The binder covered a surface of the ferric uptake regulation protein from Bacteria division WOR-3 made of an exposed strand edge, a neighboring helix and the largely nonpolar groove between them. All structures and binding effects described here were computed, and none was measured.

Target sequence: MRNSDSTWQRLTEHKSKHGLKTSGKRSFVINYFIEADRHFTVEELYDEIKKIRPKISYSTVYRALRLLTHCGLAYECTFADAVVRYEPAHQAEHHGHLICRRCGKIIEFENDKIERLQKNVARKYGFRVSTHKLELYGLCKKCREANKERRQ

Starting binder: MTEEELERIAAVPLEEFARLGRRYGVSRQGFPVQDSEGNPYELVLTFELEPDQAAALRAALAAQ

Here is the predicted structure of the unmutated complex.
């Protein structure tokens, strides 16, 4: 779990510039999202926070994610399954994703050799690339085991 | 999947993606791959271009 001091500074600057106030409920959602540092749909984040704060509303979670996206502190991500997810914009580094096609489990990874290969590939294109993505789709261990049982 | 397996799996598809992008203007491509146990995966590679270069590429493709 990463320290998000610079993320809080950017949010504080944005709130100062735009005169925004953050409620205790919204602050909790933002802090939880930043500290978790992974991809969420709105529904997934809501379901997790509701377990801790049962009175949290879906709209509060949605509005928190919209605020973060507007501030440049979250990115909207669409994967091949066309489902919109949000991730914190803590770092300039690009992440790879492992996605289970059956259950939708997503595992993020970072690897300097893969990042260097991606940059070298972009250079071979002659392209100036704003972002690059590496996604690996397959079955997680649980889903592979279920698939074997079904075939038997 | 280990980081070493990911590096091995990605190396050839990344080179092929560069070749396809240069020749055909491809910015997103899937590649069938396997881990060391033979489990199948699809590796999908995407480059998002700087806006000025993306506009130039679209114009060049439209002229074909």
């Amino acid at each position: 779990m990463r320290n998000s001091d610079s993320t809080w500074q950017r949010l504080t600057e944005h709130k100062s510039k735009h005169g925004l106030k953050t409620s205790g409920k919204r602050s909790f959602v933002i802090n939880y999202f930043i500290e978790a540092d992974r991809h969420f749909t709105v529904e997934e984040l809501y379901d997790e926070i509701k377990k801790i704060r049962p009175k949290i509303s879906y709209s509060t979670v949605y509005r928190a994610l919209r605020l973060l996206t507007h501030c440049g502190l979250a990115y909207e991500c669409t994967f091949a399954d066309a489902v919109v997810r949000y991730e914190p914009a803590h770092q300039a580094e690009h992440h790879g994703h492992l996605i289970c096609r059956r259950c939708g489990k997503i595992i993020e990874f970072e690897n300097d050799k893969i990042e260097r290969l991606q940059k070298n590939v972009a250079r071979k294109y002659g392209f100036r690339v704003s972002t690059h993505k590496l996604e690996l789709y397959g079955l997680c261990k649980k889903c592979r085991e279920a698939n074997k049982e079904r075939r038997q | 999947m280990t980081e070493e397996e990911l590096e091995r799996i990605a190396a050839v598809p990344l080179e092929e993606f560069a070749r396809l992008g240069r020749r055909y203007g491809v910015s997103r491509q899937g590649f069938p791959v396997q881990d060391s146990e033979g489990n199948p995966y699809e590796l999908v590679l995407t480059f998002e271009l700087e806006p000025d270069q993306a506009a130039a590429l679209r114009a060049a493709l439209a002229a074909q």

The binder had 64 residues, so every higher residue number belongs to the target. Its second strand paired with the target's edge, and its first helix lay against the target's helix. Each design was compared with the baseline, the best sequence up to that point.

The first design combined N39W and D52W. N39, on the pairing strand, rested against target R144, while D52, in the second helix, formed a salt bridge with R128. The pair was likely a setback for predicted binding. No reliable pose emerged, but tryptophan could not have replaced the charge that paired with R128.

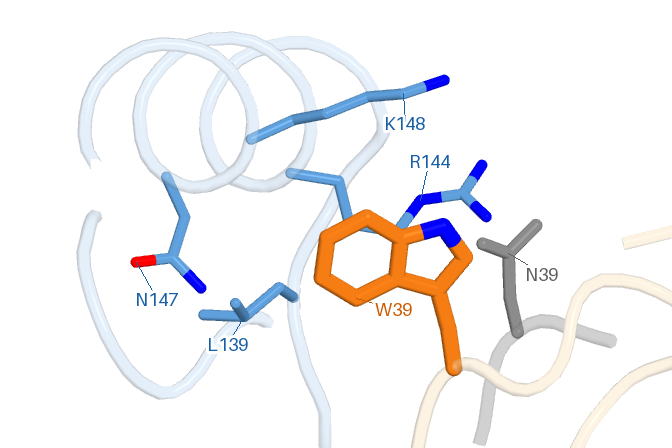
N39W near target R144 and L139, with the old side chain gray, the new one orange and target residues blue. These views use one predicted model apiece and draw its polar contacts as dashes; some don't hold up in repeat predictions, and the text doesn't count them.

E7D and L43E came next. E7, in the first helix, hydrogen-bonded to target N111 and touched K113 and I114; strand residue L43 packed against L134 and L136. The result is best thought of as a large downgrade to predicted binding. The complex was uncertain, though burying a carboxylate beside two leucines was a plausible cost.

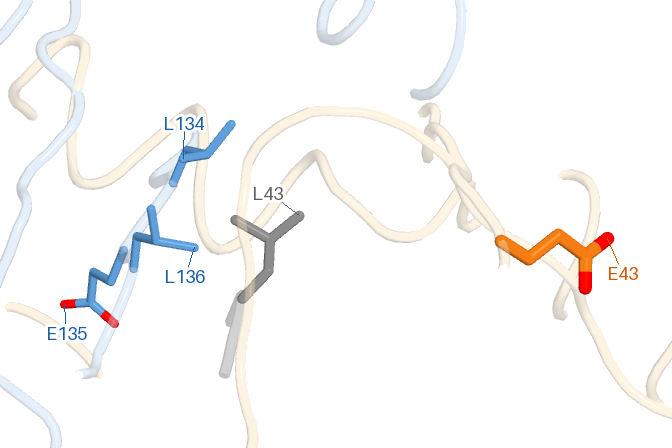
L43E beside target L134, E135 and L136.

F47Y and E50S altered the strand and the following loop. F47 sat among target A122, V129 and H132, and E50 lay against R128 and S130, pairing with the R128 backbone. After these mutations, predicted affinity was much lower, with no dependable pose. Tyrosine's hydroxyl may have lacked a partner in the groove, while serine offered less contact surface.

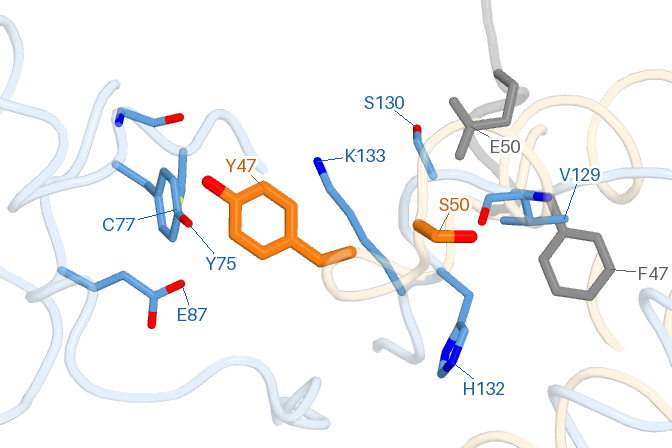
F47Y and E50S with target V129, S130 and H132.

E3D and A10Q changed two first-helix residues that only grazed the target, E3 at E110 and N111, and A10 at L134. The variant was predicted to bind far more weakly than the baseline. It had no trustworthy pose, and such light contacts did not explain the loss.

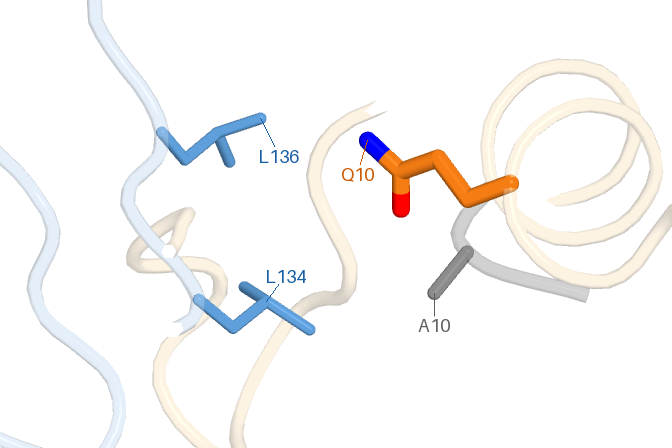
A10Q near target L134 and L136.

In the same helix, E15L and F17V replaced a salt-bridge partner of target K124 and a residue without steady target contact. This was likely a setback for modelled binding. The arrangement was unresolved, but leucine could not pair with lysine, and the smaller valine may have loosened the binder's own packing.

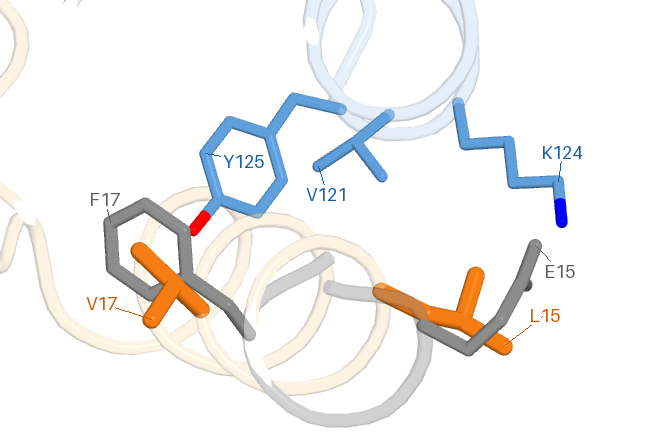
E15L and F17V with target V121, K124 and Y125.

E42L was paired with F47Q. E42 formed a salt bridge with target R101 and a backbone hydrogen bond with Y137, while F47 occupied the groove. The pair amounted to a severe downgrade in computed binding. No convincing pose remained; losing a charge pair and exchanging a ring for a polar amide could both have contributed.

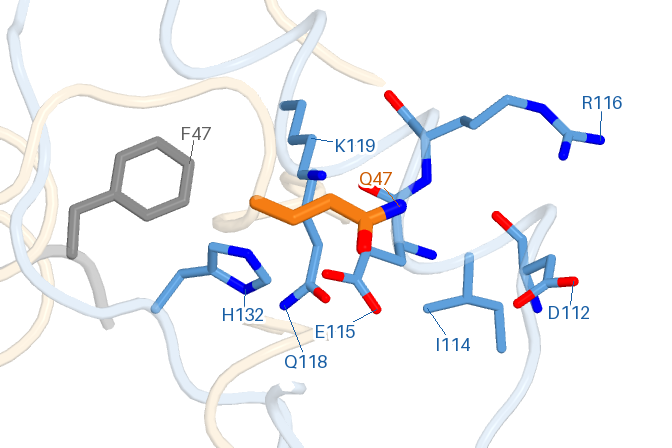
F47Q with target I114, Q118 and H132.

E7R and T46Y changed the glutamate beside target N111 and K113 and a threonine that packed on K133 and paired with its backbone. Afterward, predicted affinity was lower. The new contacts were uncertain, but arginine may have been repelled by K113, and threonine's strand-favoring shape was gone.

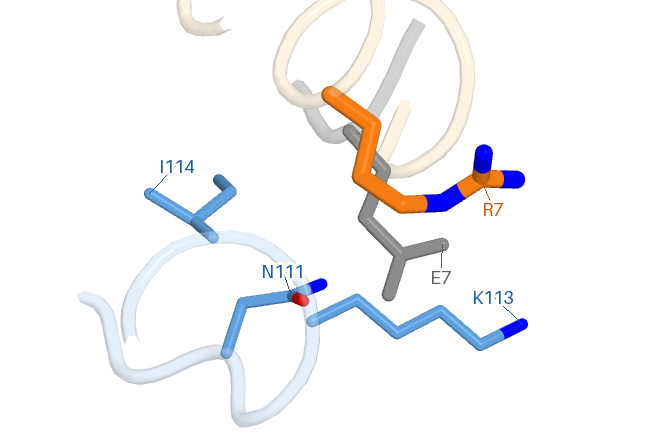
E7R near target N111, K113 and I114.

G21M and F47R replaced a first-helix glycine that brushed target F127 and the phenylalanine against A122, V129 and H132. This variant was predicted to bind much less strongly than the baseline. It could not be placed reliably, perhaps because arginine brought a charge into the groove.

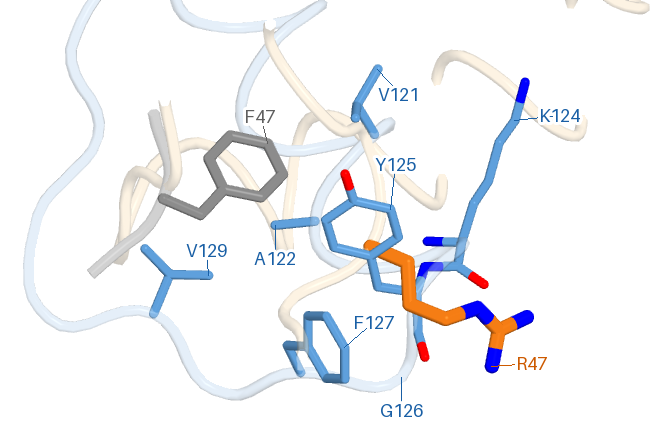
F47R with target V121, A122, F127 and V129.

A10L and E42K changed the alanine near target L134 and the glutamate paired with R101. They were likely a major setback for predicted binding. Although no pose was secure, lysine would have turned attraction to R101 into repulsion, and a larger residue at 10 may have lacked room.

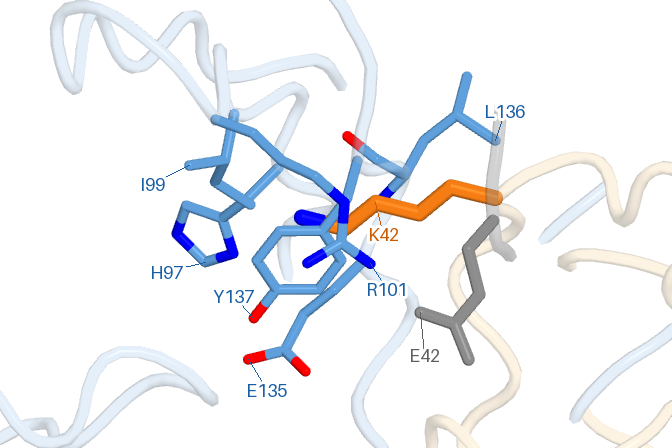
E42K near target R101, E135 and Y137.

L45Y and F47K altered neighbors on one face of the strand, where L45 touched target L134 and F47 touched V129 and H132. They are best read as a steep downgrade to predicted binding. The pose was undetermined, but both put polar groups on a face apparently suited to hydrocarbon.

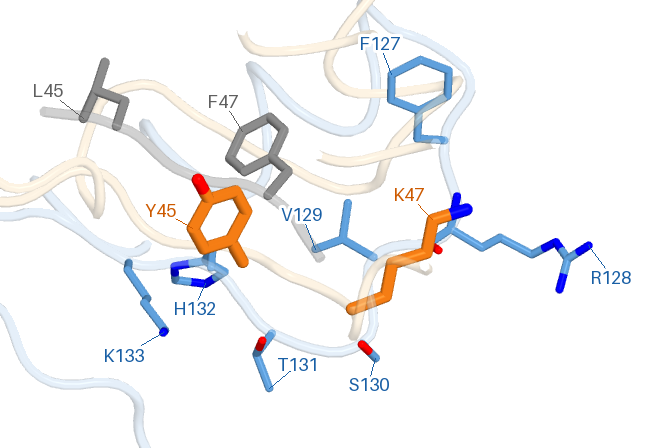
L45Y and F47K with target V129, H132 and K133.

F17I and F47Y replaced two phenylalanines, the first without lasting target contact and the second in the groove. With these mutations, computed affinity was lower, and no clear pose formed. The tyrosine hydroxyl was again suspect, as was disturbed packing within the binder.

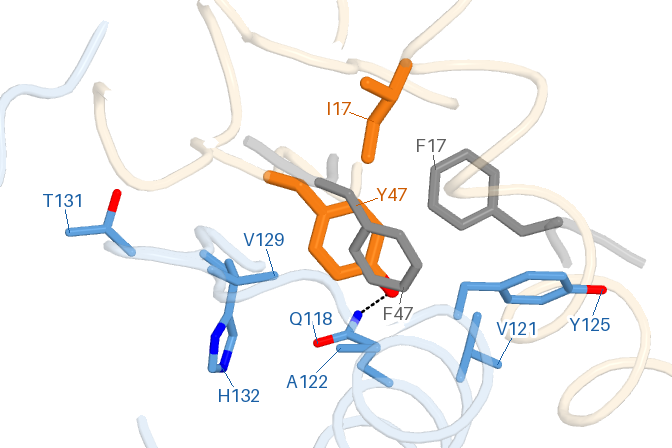
F17I and F47Y with target A122, V129 and H132.

G21M and R22Q changed adjacent first-helix residues that scarcely reached target F127 and Y125, respectively. The variant was predicted to bind far more strongly than the baseline and replaced it. M21 now packed on F127 and Q22 on Y125. Binder E3 gained contacts with D112 and K113, while the E7 hydrogen bond to N111 and the A18 contact with V121 disappeared. Covering the two aromatic rings probably helped, and methionine favors a helix more than glycine does, although neither mutation was tested alone. The earlier loss with G21M now pointed toward its partner, F47R.

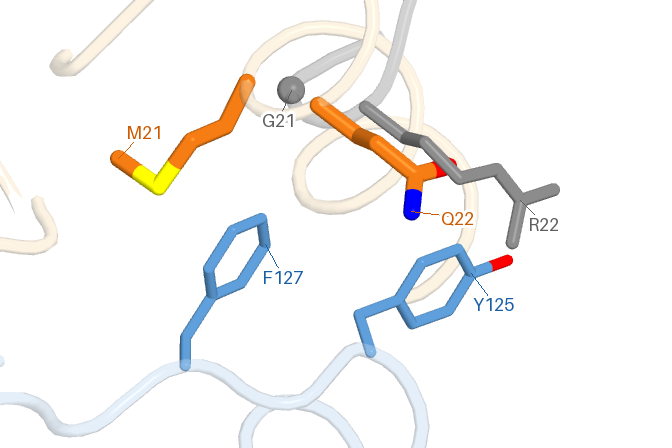
G21M and R22Q beside target F127 and Y125.

On this new baseline, T46R and E48V changed strand residues that paired with the target backbone, T46 at K133 and E48 at S130 and T131. They were likely a large setback for predicted binding. Both positions kept their contacts, although binder E3 lost its hold on D112 and K113. The local contacts did not explain the drop; added positive charge near K133 was one possibility.

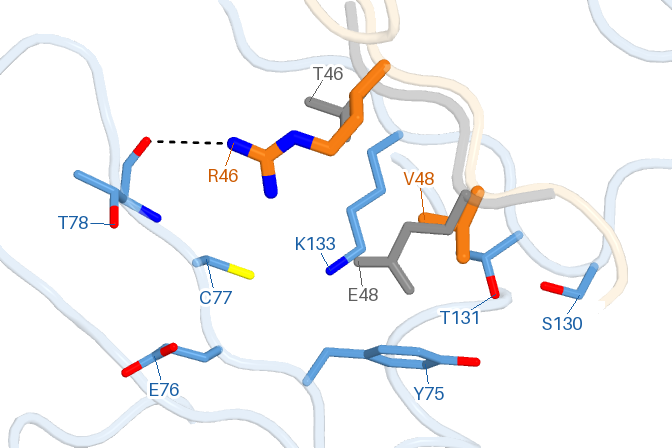
T46R and E48V near target S130, T131 and K133.

L45E and F47Y replaced the leucine on target L134 and the phenylalanine now lying against Q118, V129 and H132. The combination represented a sharp downgrade to modelled binding. No credible pose was found, consistent with a penalty for burying a carboxylate and a hydroxyl.

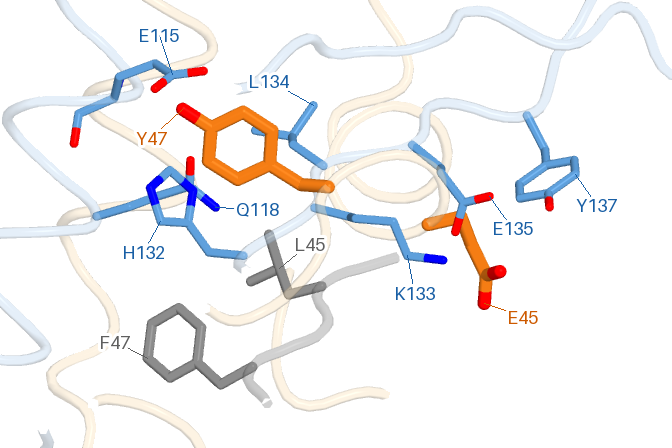
L45E and F47Y with target Q118, H132 and L134.

E42K and L49A changed the strand's partners for target R101 and F127. After these mutations, predicted affinity was far lower. The complex was poorly defined, but lysine would again have faced a like charge, and alanine probably covered less of F127.

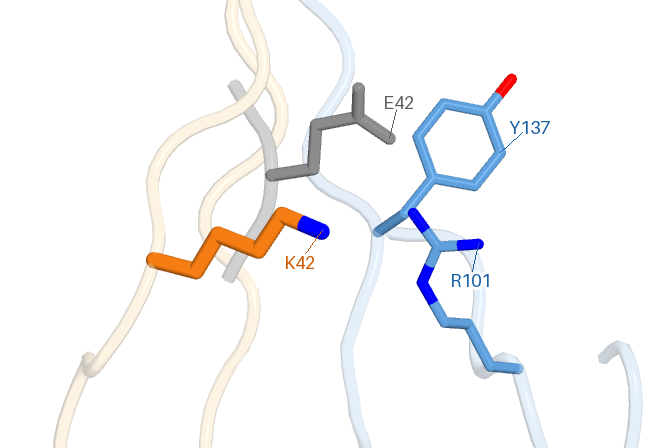
E42K beside target R101 and Y137.

F47W came with Q53S. F47 touched target Q118, V129 and H132, while Q53, in the second helix, packed on F127 and hydrogen-bonded to the backbone of G126 and R128. The variant was predicted to bind more strongly than the baseline and was carried forward. W47 kept the old contacts and added V121, A122 and F127. S53 retained the R128 bond and packed there. Binder L49 reached V129 and L57 reached F127, while E3 released D112 and K113. The broad, mostly nonpolar indole probably filled the groove better, though serine's share could not be separated.

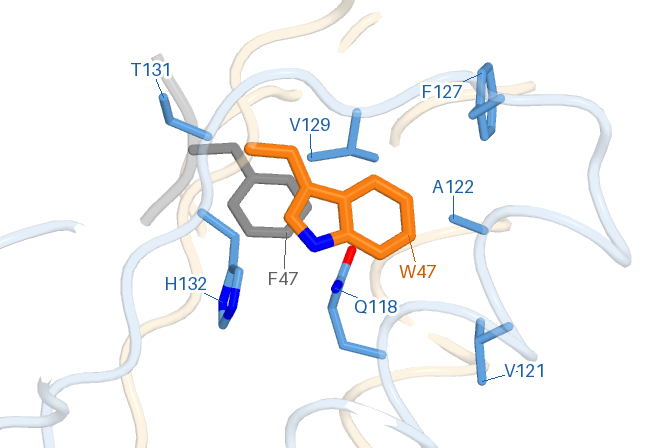
F47W among target Q118, V121, A122, F127, V129 and H132.

L49I and D52I then changed the leucine on target F127 and V129 and the aspartate paired with R128. This was likely a serious setback for predicted binding. The pose was unreliable; the salt bridge could no longer form, and isoleucine's earlier branching may have fitted poorly at 49.

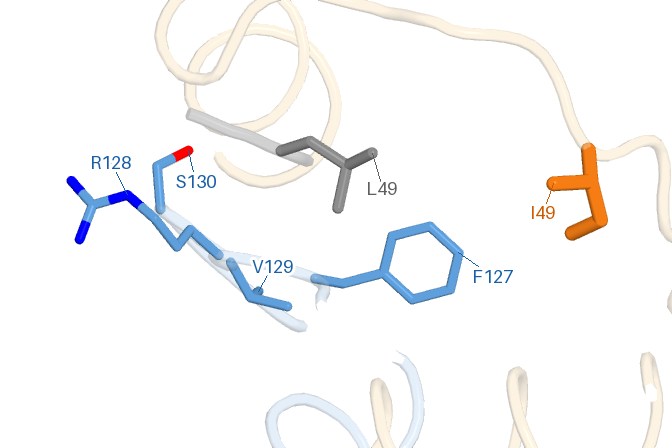
L49I near target F127, R128 and V129.

L49W and D52Q replaced the same partners of target F127, V129 and R128. They are best regarded as a large downgrade to predicted binding. W49 kept both contacts, and Q52 touched G126, F127 and R128, bonding to the G126 backbone but forming no salt bridge. Binder W47 gained a hydrogen bond to Q118 but lost V121 and F127. The missing charge pair and crowding between the tryptophans may have outweighed the added contacts.

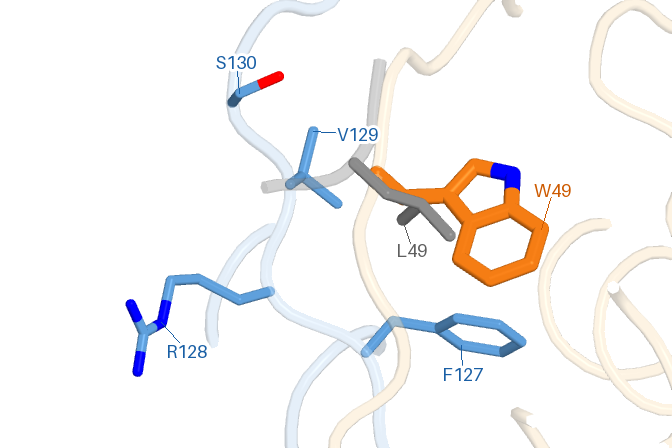
L49W near target F127, R128 and V129.

The best design overall carried G21M, R22Q, F47W and Q53S. Its interface was modelled with confidence, and its predicted binding was far stronger than the start's.

Final binder: MTEEELERIAAVPLEEFARLMQRYGVSRQGFPVQDSEGNPYELVLTWELEPDSAAALRAALAAQ

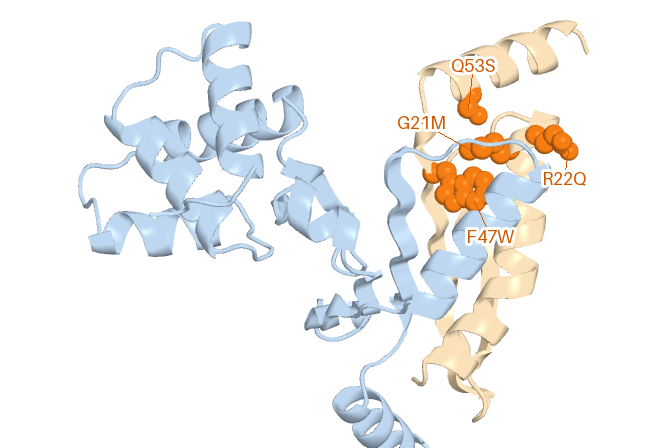
The final complex, with the target pale blue, the binder pale orange and the side chains that differ from the start as orange spheres.

The predictions favored a binder strand paired with the target from R128 to Y137, with nonpolar side chains facing the groove: leucines at 43 and 45 against L134, tryptophan at 47 among V121, A122, V129 and H132, and leucine at 49 against F127 and V129. They also favored methionine at 21 and glutamine at 22, both resting on F127 in the final model, and serine at 53 against R128. Around this core, they supported keeping acidic residues at 15, 42 and 52, opposite K124, R101 and R128.

Designs fared worse when they removed or reversed those charges, put charged or polar-tipped side chains at 43, 45 or 47, or reshaped L49. Because mutations always came in pairs, these preferences remained inferences, best supported where different pairings agreed, as at 42, 47 and 52.